User: How can a nanobody grip a helical surface where acidic side chains sit among hydrophobic ones? Burying the hydrophobic groups is favorable, but any carboxylate covered along with them needs a polar partner. The target is a type II toxin-antitoxin system RelE/ParE family toxin from Actinomycetes.

Target sequence: MRLVRRFHSEAELEFEAAVDWYDVQQPGLGDDFLQSVEEALEFVLEWPSIAPVVSGWDQEPEVRTQSVARFPYQVHFFLINHELIIVAIAHHRRRPNYWKGRV

Starting nanobody: QVQLVESGGGLVQAGGSLRLSCVVSGSYSRRATMGWYRQAPGKQRELVAAINSKGSTDYVDSVKGRFTISKDNAKKTVYLQMNSLKPEDTADYFCNLESELLSYRNVWGQGTQVTVSS

Backbone model:
């Protein structure tokens, strides 16, 4: 059975805000960011076990992380009931595990 | 917490005009498609007009040449100018905001009634 991806509501806001931010910085940059995020999501949906567990996360469920190519972002996700839950679209400068309340 | 508030509906004679407004409140992505839908009694809700984040528009055939969708980003408002109104345009009209990034994220207004008398 194939995984169905789903965003946590806070991750939705982070994703949309980041795209809007890059749109303001330079024409085409928001599209580049969007493409890189979608590529990261396609990869983790196909190969959900390859991404490493978030450093320092020792709780259930395991939260794994995938880098967003070219951009200082990570996609943090976990698996439950045949769903892949995107818990964060996290800028590298955010406080470690700021998203822990979303799990 | 995005909210949509429609206004501008009412009773109008056939051949008349109305302008619907939809004010968007709250934070939302600039990459959103806004639209007007309508639902007549006993019928399914149907798209009337849409405008995407790039300003491209789309219309159902029955309103082409009569209705115009537009937006004012500064006022966070989308409009539907309805000209040459017909009794078959009678319906509840609903504003919709749909994320272009996450297609399942959308918001609906409560609707405004348009009644076109013959």
């Amino acid at each position: 059975m194939r995984l169905v991806r789903r965003f946590h509501s806070e991750a939705e806001l982070e994703f949309e805000a980041a795209v809007d931010w890059y749109d303001v910085q330079q024409p085409g940059l928001g599209d580049d960011f969007l493409q890189s995020v979608e590529e990261a999501l396609e990869f983790v949906l196909e190969w959900p076990s390859i991404a490493p567990v978030v450093s320092g996360w020792d709780q259930e469920p395991e939260v794994r992380t995938q880098s967003v190519a070219r951009f200082p972002y990570q996609v943090h996700f976990f698996l439950i009931n045949h769903e892949l839950i995107i818990v964060a679209i996290a800028h590298h400068r955010r406080r470690p595990n700021y998203w822990k309340g979303r799990v | 917490q995005v909210q949509l508030v429609e206004s501008g509906g009412g009773l109008v004679q056939a051949g008349g005009s109305l302008r619907l407004s939809c004010v968007v409140s709250g934070s939302y992505s600039r990459r959103a498609t806004m639209g007007w839908y309508r639902q007549a009694p006993g019928k399914q809700r149907e798209l009337v007009a849409a405008i995407n984040s790039k300003g491209s528009t789309d219309y159902v055939d029955s309103v082409k040449g009569r209705f115009t969708i537009s937006k004012d980003n500064a006022k966070k408002t989308v409009y539907l100018q309805m000209n040459s109104l017909k009794p078959e345009d009678t319906a509840d009209y609903f504003c919709n905001l749909e994320s272009e990034l996450l297609s399942y994220r959308n918001v609906w207004g409560q609707g405004t009634q348009v009644t076109v008398s013959s």

Expert: All structures and outcomes here come from computation, with none measured in an experiment. Numbering runs sequentially along each chain, with no antibody scheme. The nanobody's CDR1 and CDR3 loops meet target helices and Phe7, on a neighboring strand. Substitutions are always in the nanobody, and each step is compared with the incumbent, the best design so far.

User: The first step puts serine in place of Arg30 and lysine in place of Arg31. Arg30 rests on target Asp20, with a backbone hydrogen bond to it. Arg31 lies against target Val19 and forms salt bridges with target Asp23 and Asp31. What happens?

Expert: The variant ranks far lower, with no reliable binding pose. Lysine keeps the charge but may not span both aspartates as arginine can, though the serine could also be responsible.

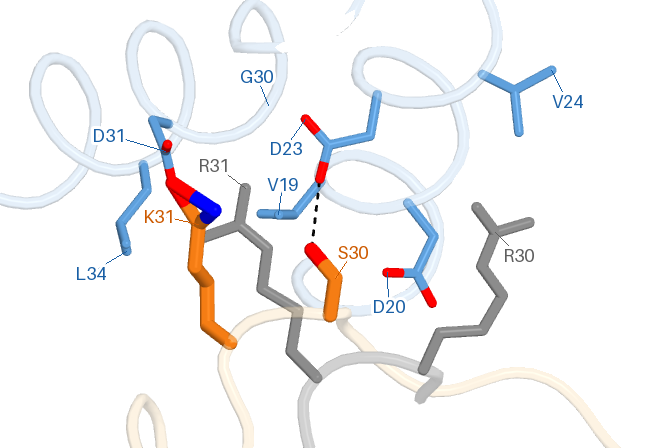
Ser30 and Lys31 near target Val19, Asp20, Asp23 and Asp31, with old side chains gray, new ones orange and target residues blue. These views use one predicted model apiece and draw its polar contacts as dashes; the discussion ignores those that don't recur across predictions.

User: What about asparagine in place of Ser29 and tyrosine in place of Leu101? Ser29 touches target Glu16 and hydrogen-bonds to Asp20, while Leu101 nestles against target Glu16, Val19 and Leu34.

Expert: The predicted effect is strongly negative, and the placement becomes uncertain. Tyrosine may be too bulky for the leucine's spot, but neither substitution is tested alone.

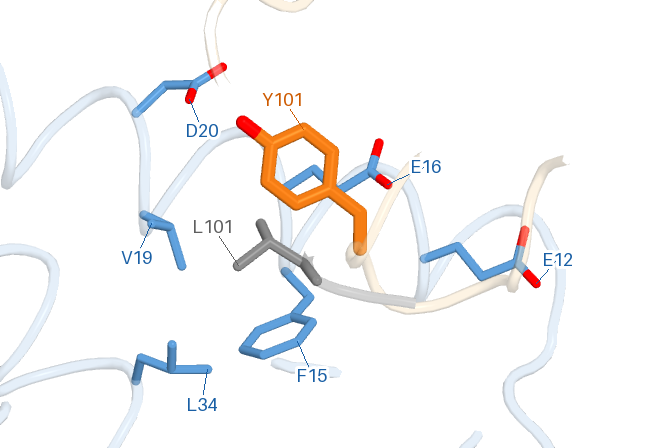
Tyr101 overlaid on the earlier pose, near target Glu16, Val19 and Leu34.

User: Suppose we put phenylalanine in place of Arg30, beside target Asp20, and valine in place of Leu102, which contacts target Phe7, Glu12 and Phe15.

Expert: That comes out far behind in the prediction, without a dependable pose. Valine perhaps falls short of the target's aromatic rings, or the new ring fits poorly at 30.

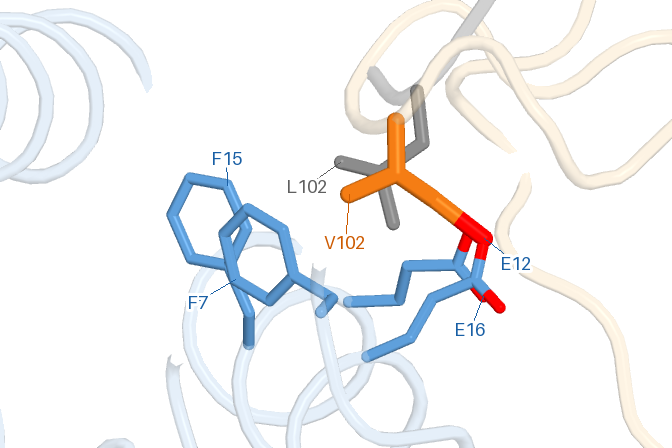
Val102 near target Phe7, Glu12 and Phe15.

User: And glycine in place of Lys54, with phenylalanine in place of Tyr104? Lys54, in CDR2, has no consistent target contact. Tyr104 leans on target Glu12 and hydrogen-bonds to it.

Expert: It scores far below the incumbent, and no clear pose emerges. Losing the tyrosine hydroxyl is the likelier cause, since phenylalanine offers the carboxylate no hydrogen bond.

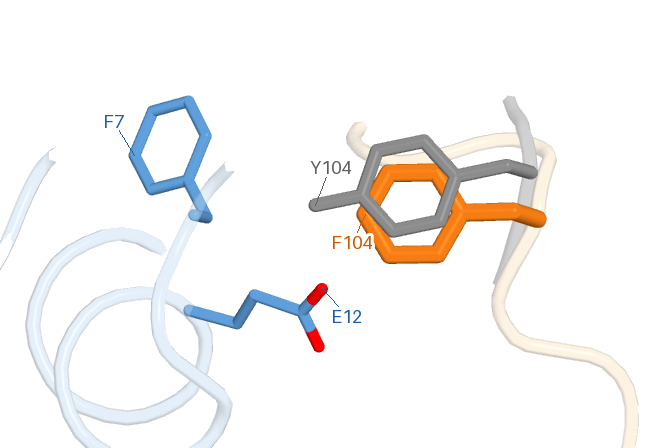
Phe104 near target Phe7 and Glu12.

User: How about threonine in place of Asn52, which makes no lasting contact, and phenylalanine in place of Leu102, against target Phe7, Glu12 and Phe15?

Expert: This ranks higher, and both substitutions enter the incumbent. Phe102 keeps the leucine's partners and adds target Glu16, while Thr52 still has no steady partner. A larger ring beside the target's phenylalanines plausibly fills the space better, although threonine could contribute indirectly.

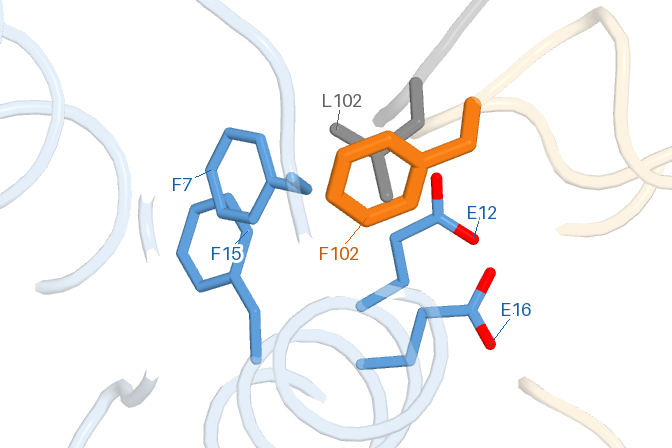
Phe102 among target Phe7, Glu12, Phe15 and Glu16.

User: Next comes lysine in place of Ser29, by target Glu16 and Asp20, and valine in place of Arg31, which meets target Val19, Asp23 and Asp31.

Expert: The pair is expected to hurt badly, and the model finds no convincing pose. Valine cannot form salt bridges, which probably matters more than any charge added at 29.

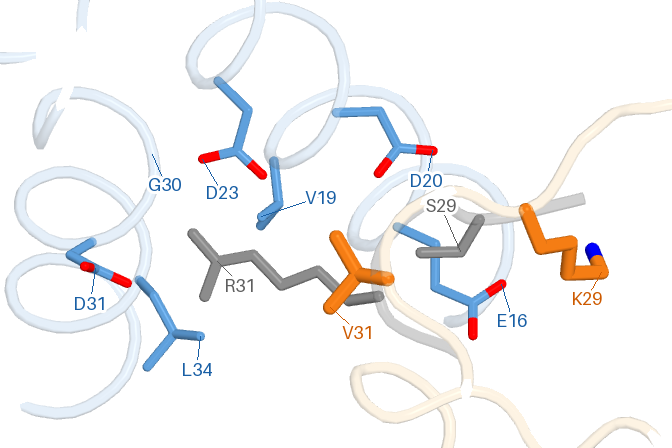
Lys29 and Val31 overlaid on the earlier pose, near target Glu16, Val19, Asp20, Asp23 and Asp31.

User: What of phenylalanine in place of Tyr28 and leucine in place of Arg30? Tyr28 only grazes target Asp20. Arg30 has its backbone bond to Asp20 and now lies against both that residue and target Val24.

Expert: The predicted effect is positive, so both are carried forward. Phe28 still just brushes Asp20. Leu30 retains the backbone bond and Asp20 packing but leaves Val24. Elsewhere, the nanobody's Ser29 loses its bond to Asp20, and its Arg105 gives up a salt bridge with target Glu12 while gaining packing on Glu16. These contacts do not explain the gain, but they suggest position 30 needs no charge.

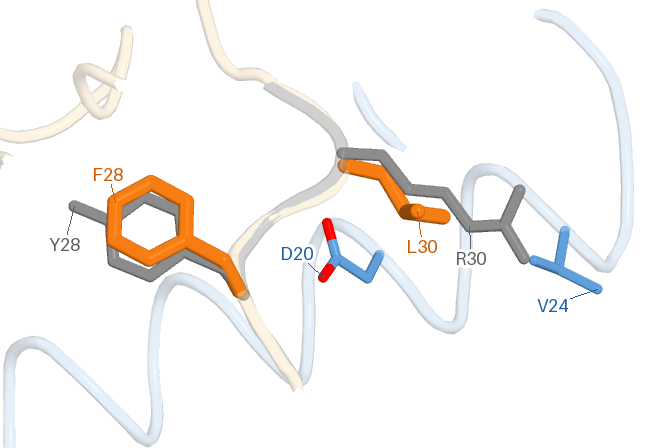
Phe28 and Leu30 near target Asp20 and Val24.

User: Now consider tryptophan in place of Phe28, at the fringe of target Asp20, and threonine in place of Ser99, which hydrogen-bonds to target Glu16.

Expert: The incumbent scores above this variant. Trp28 has no steady contact, while Thr99 keeps the hydrogen bond and adds packing on Glu16. The nanobody's Arg105 regains its Glu12 bridge but stops packing on Glu16. Threonine's methyl might displace it, though the cause is unclear.

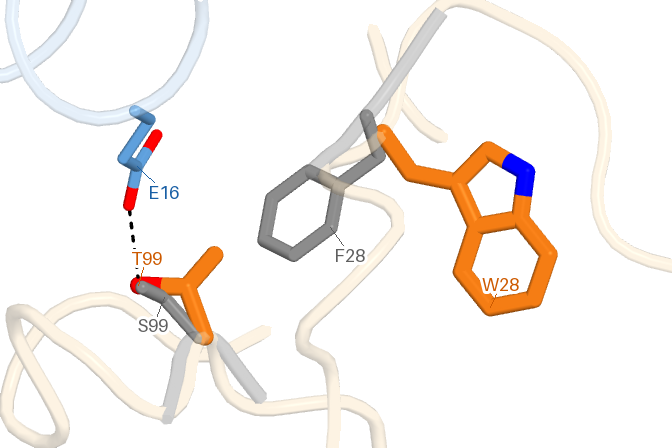
Trp28 and Thr99, with target Glu16.

User: What about arginine in place of Leu30, on target Asp20, with phenylalanine in place of Tyr104, the partner of target Glu12?

Expert: It ranks much lower. Arg30 keeps the Asp20 contacts and reaches target Val24, and the nanobody's Ser29 bonds to Asp20 again, but Phe104 loses steady contact with the target. Since earlier incumbents carry Arg30, the missing hydroxyl is the main suspect.

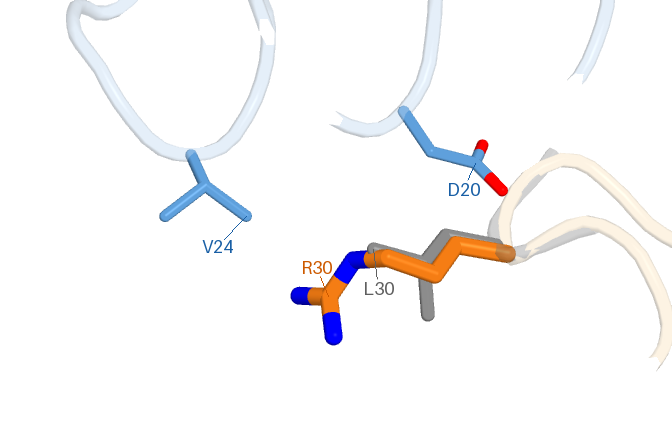
Arg30 near target Asp20 and Val24.

User: And tryptophan in place of Leu30, against target Asp20, plus methionine in place of Ser99, bonded to target Glu16?

Expert: The prediction puts this far behind, with no settled pose. Methionine lacks serine's hydroxyl, and either larger side chain could crowd the helix.

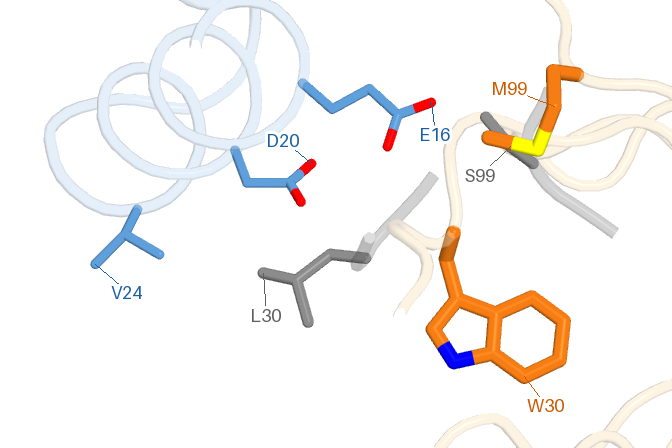
Trp30 and Met99 near target Glu16, Asp20 and Val24.

User: Take aspartate in place of Arg31, which bridges target Asp23 and Asp31, and arginine in place of Tyr104, on target Glu12.

Expert: The predicted effect is sharply negative, leaving no trustworthy pose. An aspartate facing the target's aspartates probably repels them, so arginine's merit at 104 cannot be judged.

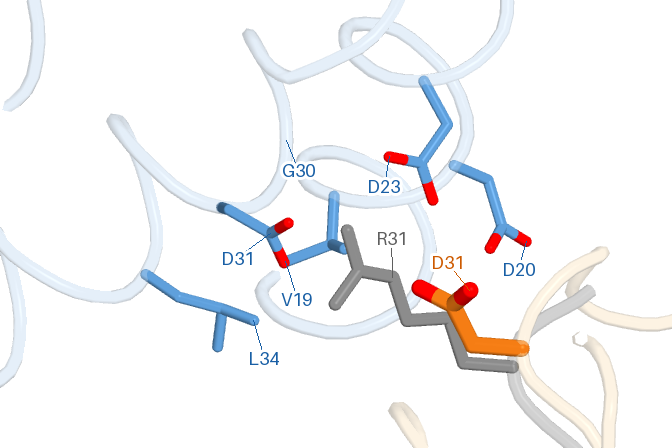
Asp31 of the nanobody overlaid on the earlier pose, near target Val19, Asp23 and Asp31.

User: How does arginine in place of Ser29, touching target Glu16, fare with asparagine in place of Leu30, on target Asp20?

Expert: It scores below the incumbent. Arg29 adds a salt bridge to Glu16. Asn30 keeps the backbone bond but trades Asp20 packing for a hydrogen bond to target Asp23. The nanobody's Arg105 again exchanges Glu16 packing for the Glu12 bridge. The new polar contacts may not repay the cost of shedding water.

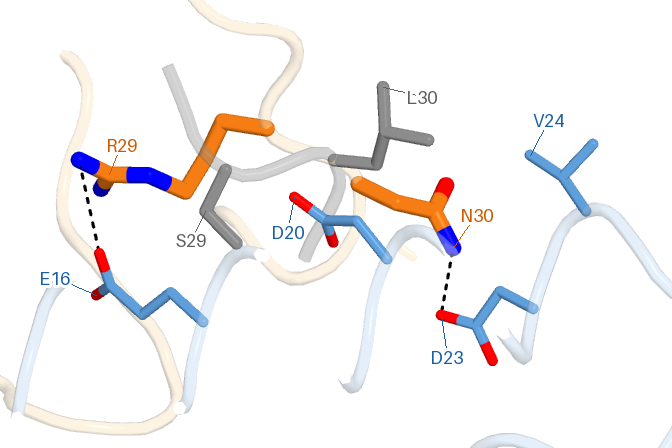
Arg29 and Asn30 near target Glu16, Asp20 and Asp23.

User: What about lysine in place of Arg31, by target Val19, Asp23 and Asp31, and leucine in place of Phe102, against target Phe7, Glu12, Phe15 and Glu16?

Expert: This is expected to hurt greatly, and the pose is unresolved. The starting design holds a pose with Leu102, so suspicion falls on lysine, which lacks arginine's broad, forked tip.

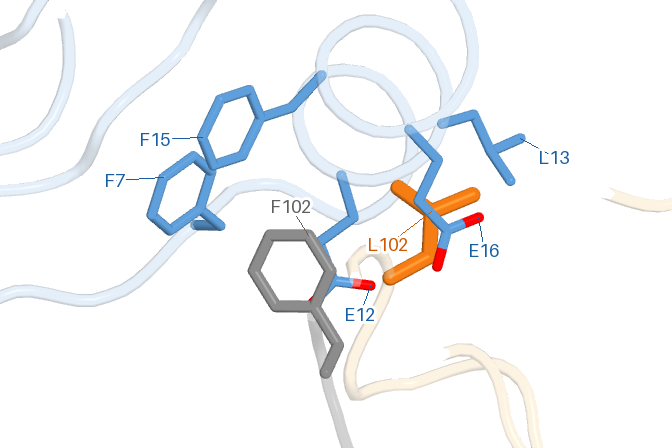
Leu102 overlaid on the earlier pose, near target Phe7, Glu12, Phe15 and Glu16.

User: Suppose phenylalanine goes in place of Leu101, against target Glu16, Val19 and Leu34, and also in place of Tyr104, on target Glu12.

Expert: The variant falls far behind in the prediction and has no reliable placement. The lost hydroxyl could suffice, so this says little about a ring at 101.

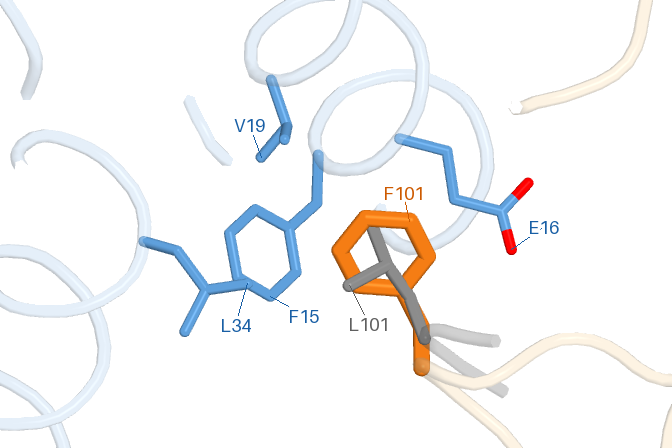
Phe101 near target Phe15, Glu16, Val19 and Leu34.

User: And isoleucine in place of Phe102, beside target Phe7 and Phe15, with tryptophan in place of Tyr104, bonded to target Glu12?

Expert: It ranks far lower, lacking a credible pose. Isoleucine branches near the backbone, like valine, and may fit poorly, while tryptophan holds its hydrogen-bond donor in a different position from tyrosine's.

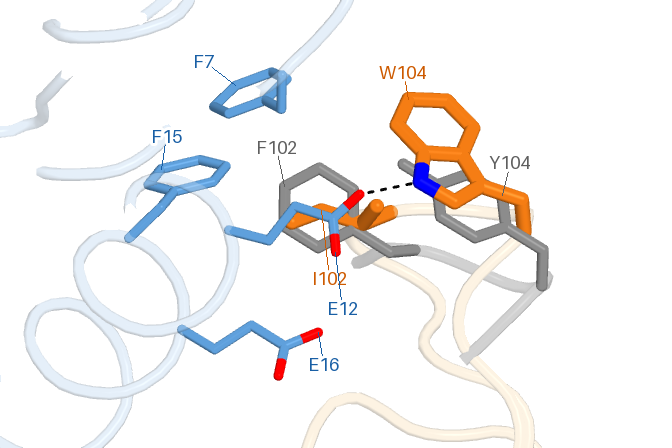
Ile102 and Trp104 near target Phe7, Glu12 and Phe15.

User: What follows from arginine in place of Phe28, skimming target Asp20, and lysine in place of Ser29, touching target Glu16?

Expert: The predicted effect is negative. Arg28 lies against target Val24, and Lys29 forms a salt bridge with Glu16. The nanobody's Arg31 gains a backbone bond to Asp20, while its Arg105 leaves Glu16, bridging target Glu12 and touching Leu13. Lysine may simply compete with Arg105 for the same carboxylate.

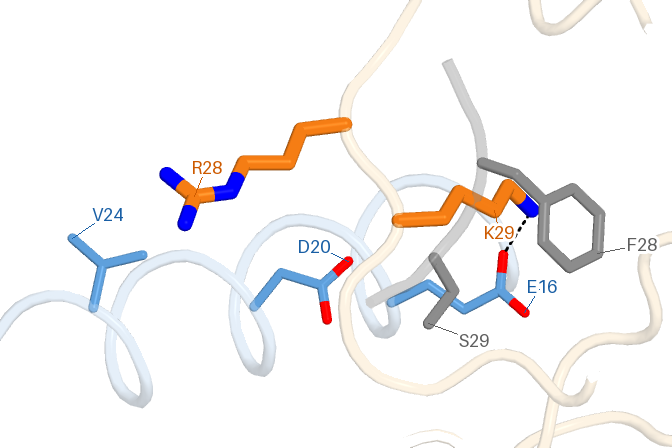
Arg28 and Lys29 near target Glu16, Asp20 and Val24.

User: How about lysine in place of Arg31, at target Asp23 and Asp31, with tyrosine in place of Phe102, by target Phe7 and Phe15?

Expert: That scores far below the incumbent, with no dependable pose. Every variant carrying Lys31 fares this way, so the tyrosine need not be to blame.

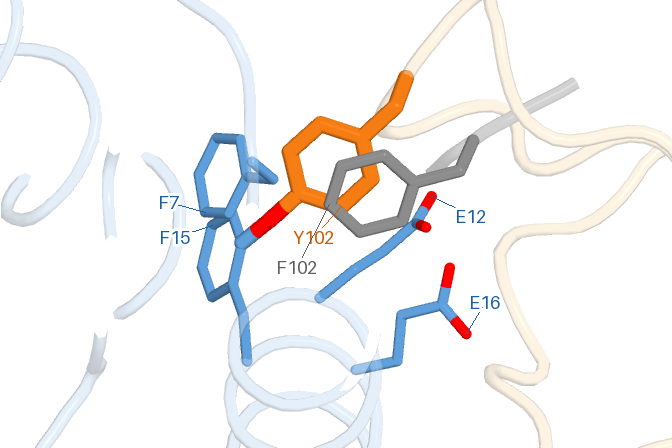
Tyr102 near target Phe7, Glu12, Phe15 and Glu16.

User: And tryptophan in place of Phe102, in that same aromatic patch, with tyrosine in place of Arg105? Arg105 lies against target Glu12 and Glu16 and forms a salt bridge with the latter.

Expert: The pair is expected to hurt severely, and no clear pose remains. Tyrosine removes a positive charge between the glutamates, and tryptophan may overfill the patch.

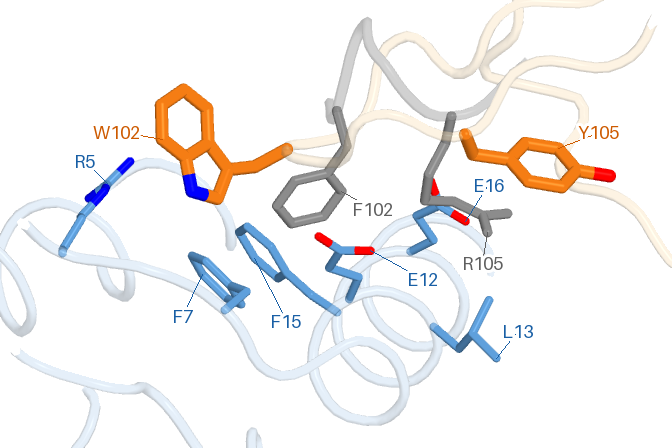
Trp102 and Tyr105 overlaid on the earlier pose, near target Phe7, Glu12, Phe15 and Glu16.

User: Which design is best overall?

Expert: The incumbent from the seventh step, carrying Phe28, Leu30, Thr52 and Phe102. It ranks far higher than the start, and its predicted interface is moderately confident.

Final nanobody: QVQLVESGGGLVQAGGSLRLSCVVSGSFSLRATMGWYRQAPGKQRELVAAITSKGSTDYVDSVKGRFTISKDNAKKTVYLQMNSLKPEDTADYFCNLESELFSYRNVWGQGTQVTVSS

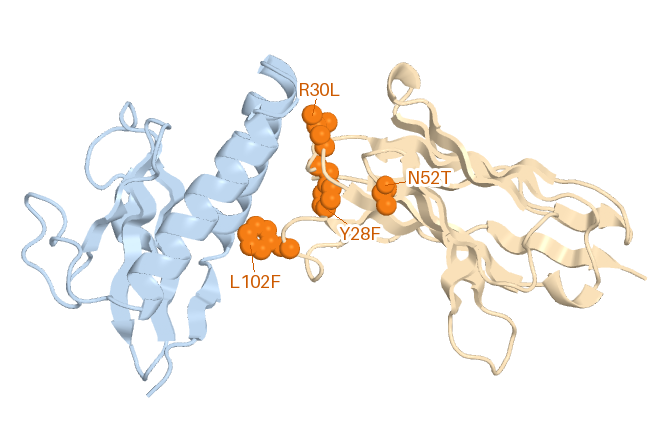
The final complex, with the target pale blue, the nanobody pale orange and side chains that differ from the start as orange spheres.

User: So what does this target want from a binder?

Expert: The predictions favor a hydrophobic center flanked by well-placed polar groups, though paired substitutions make each preference an inference. At the center, the nanobody's Leu101 covers target Val19 and Leu34, and its Phe102 meets target Phe7 and Phe15. Around them, the models favor arginine at 31 for target Asp23 and Asp31, tyrosine at 104 for Glu12, and a small hydroxyl side chain at 99 with arginine at 105 for Glu16. Position 30 bonds to target Asp20 through its backbone and accepts leucine.

The predictions argue against replacing Arg31, even with lysine, or removing the Tyr104 hydroxyl. Variants with rings at 101, or with valine, isoleucine or tryptophan at 102, also rank poorly. Extra positive charge at 28 or 29 brings no predicted gain, despite the acidic surface.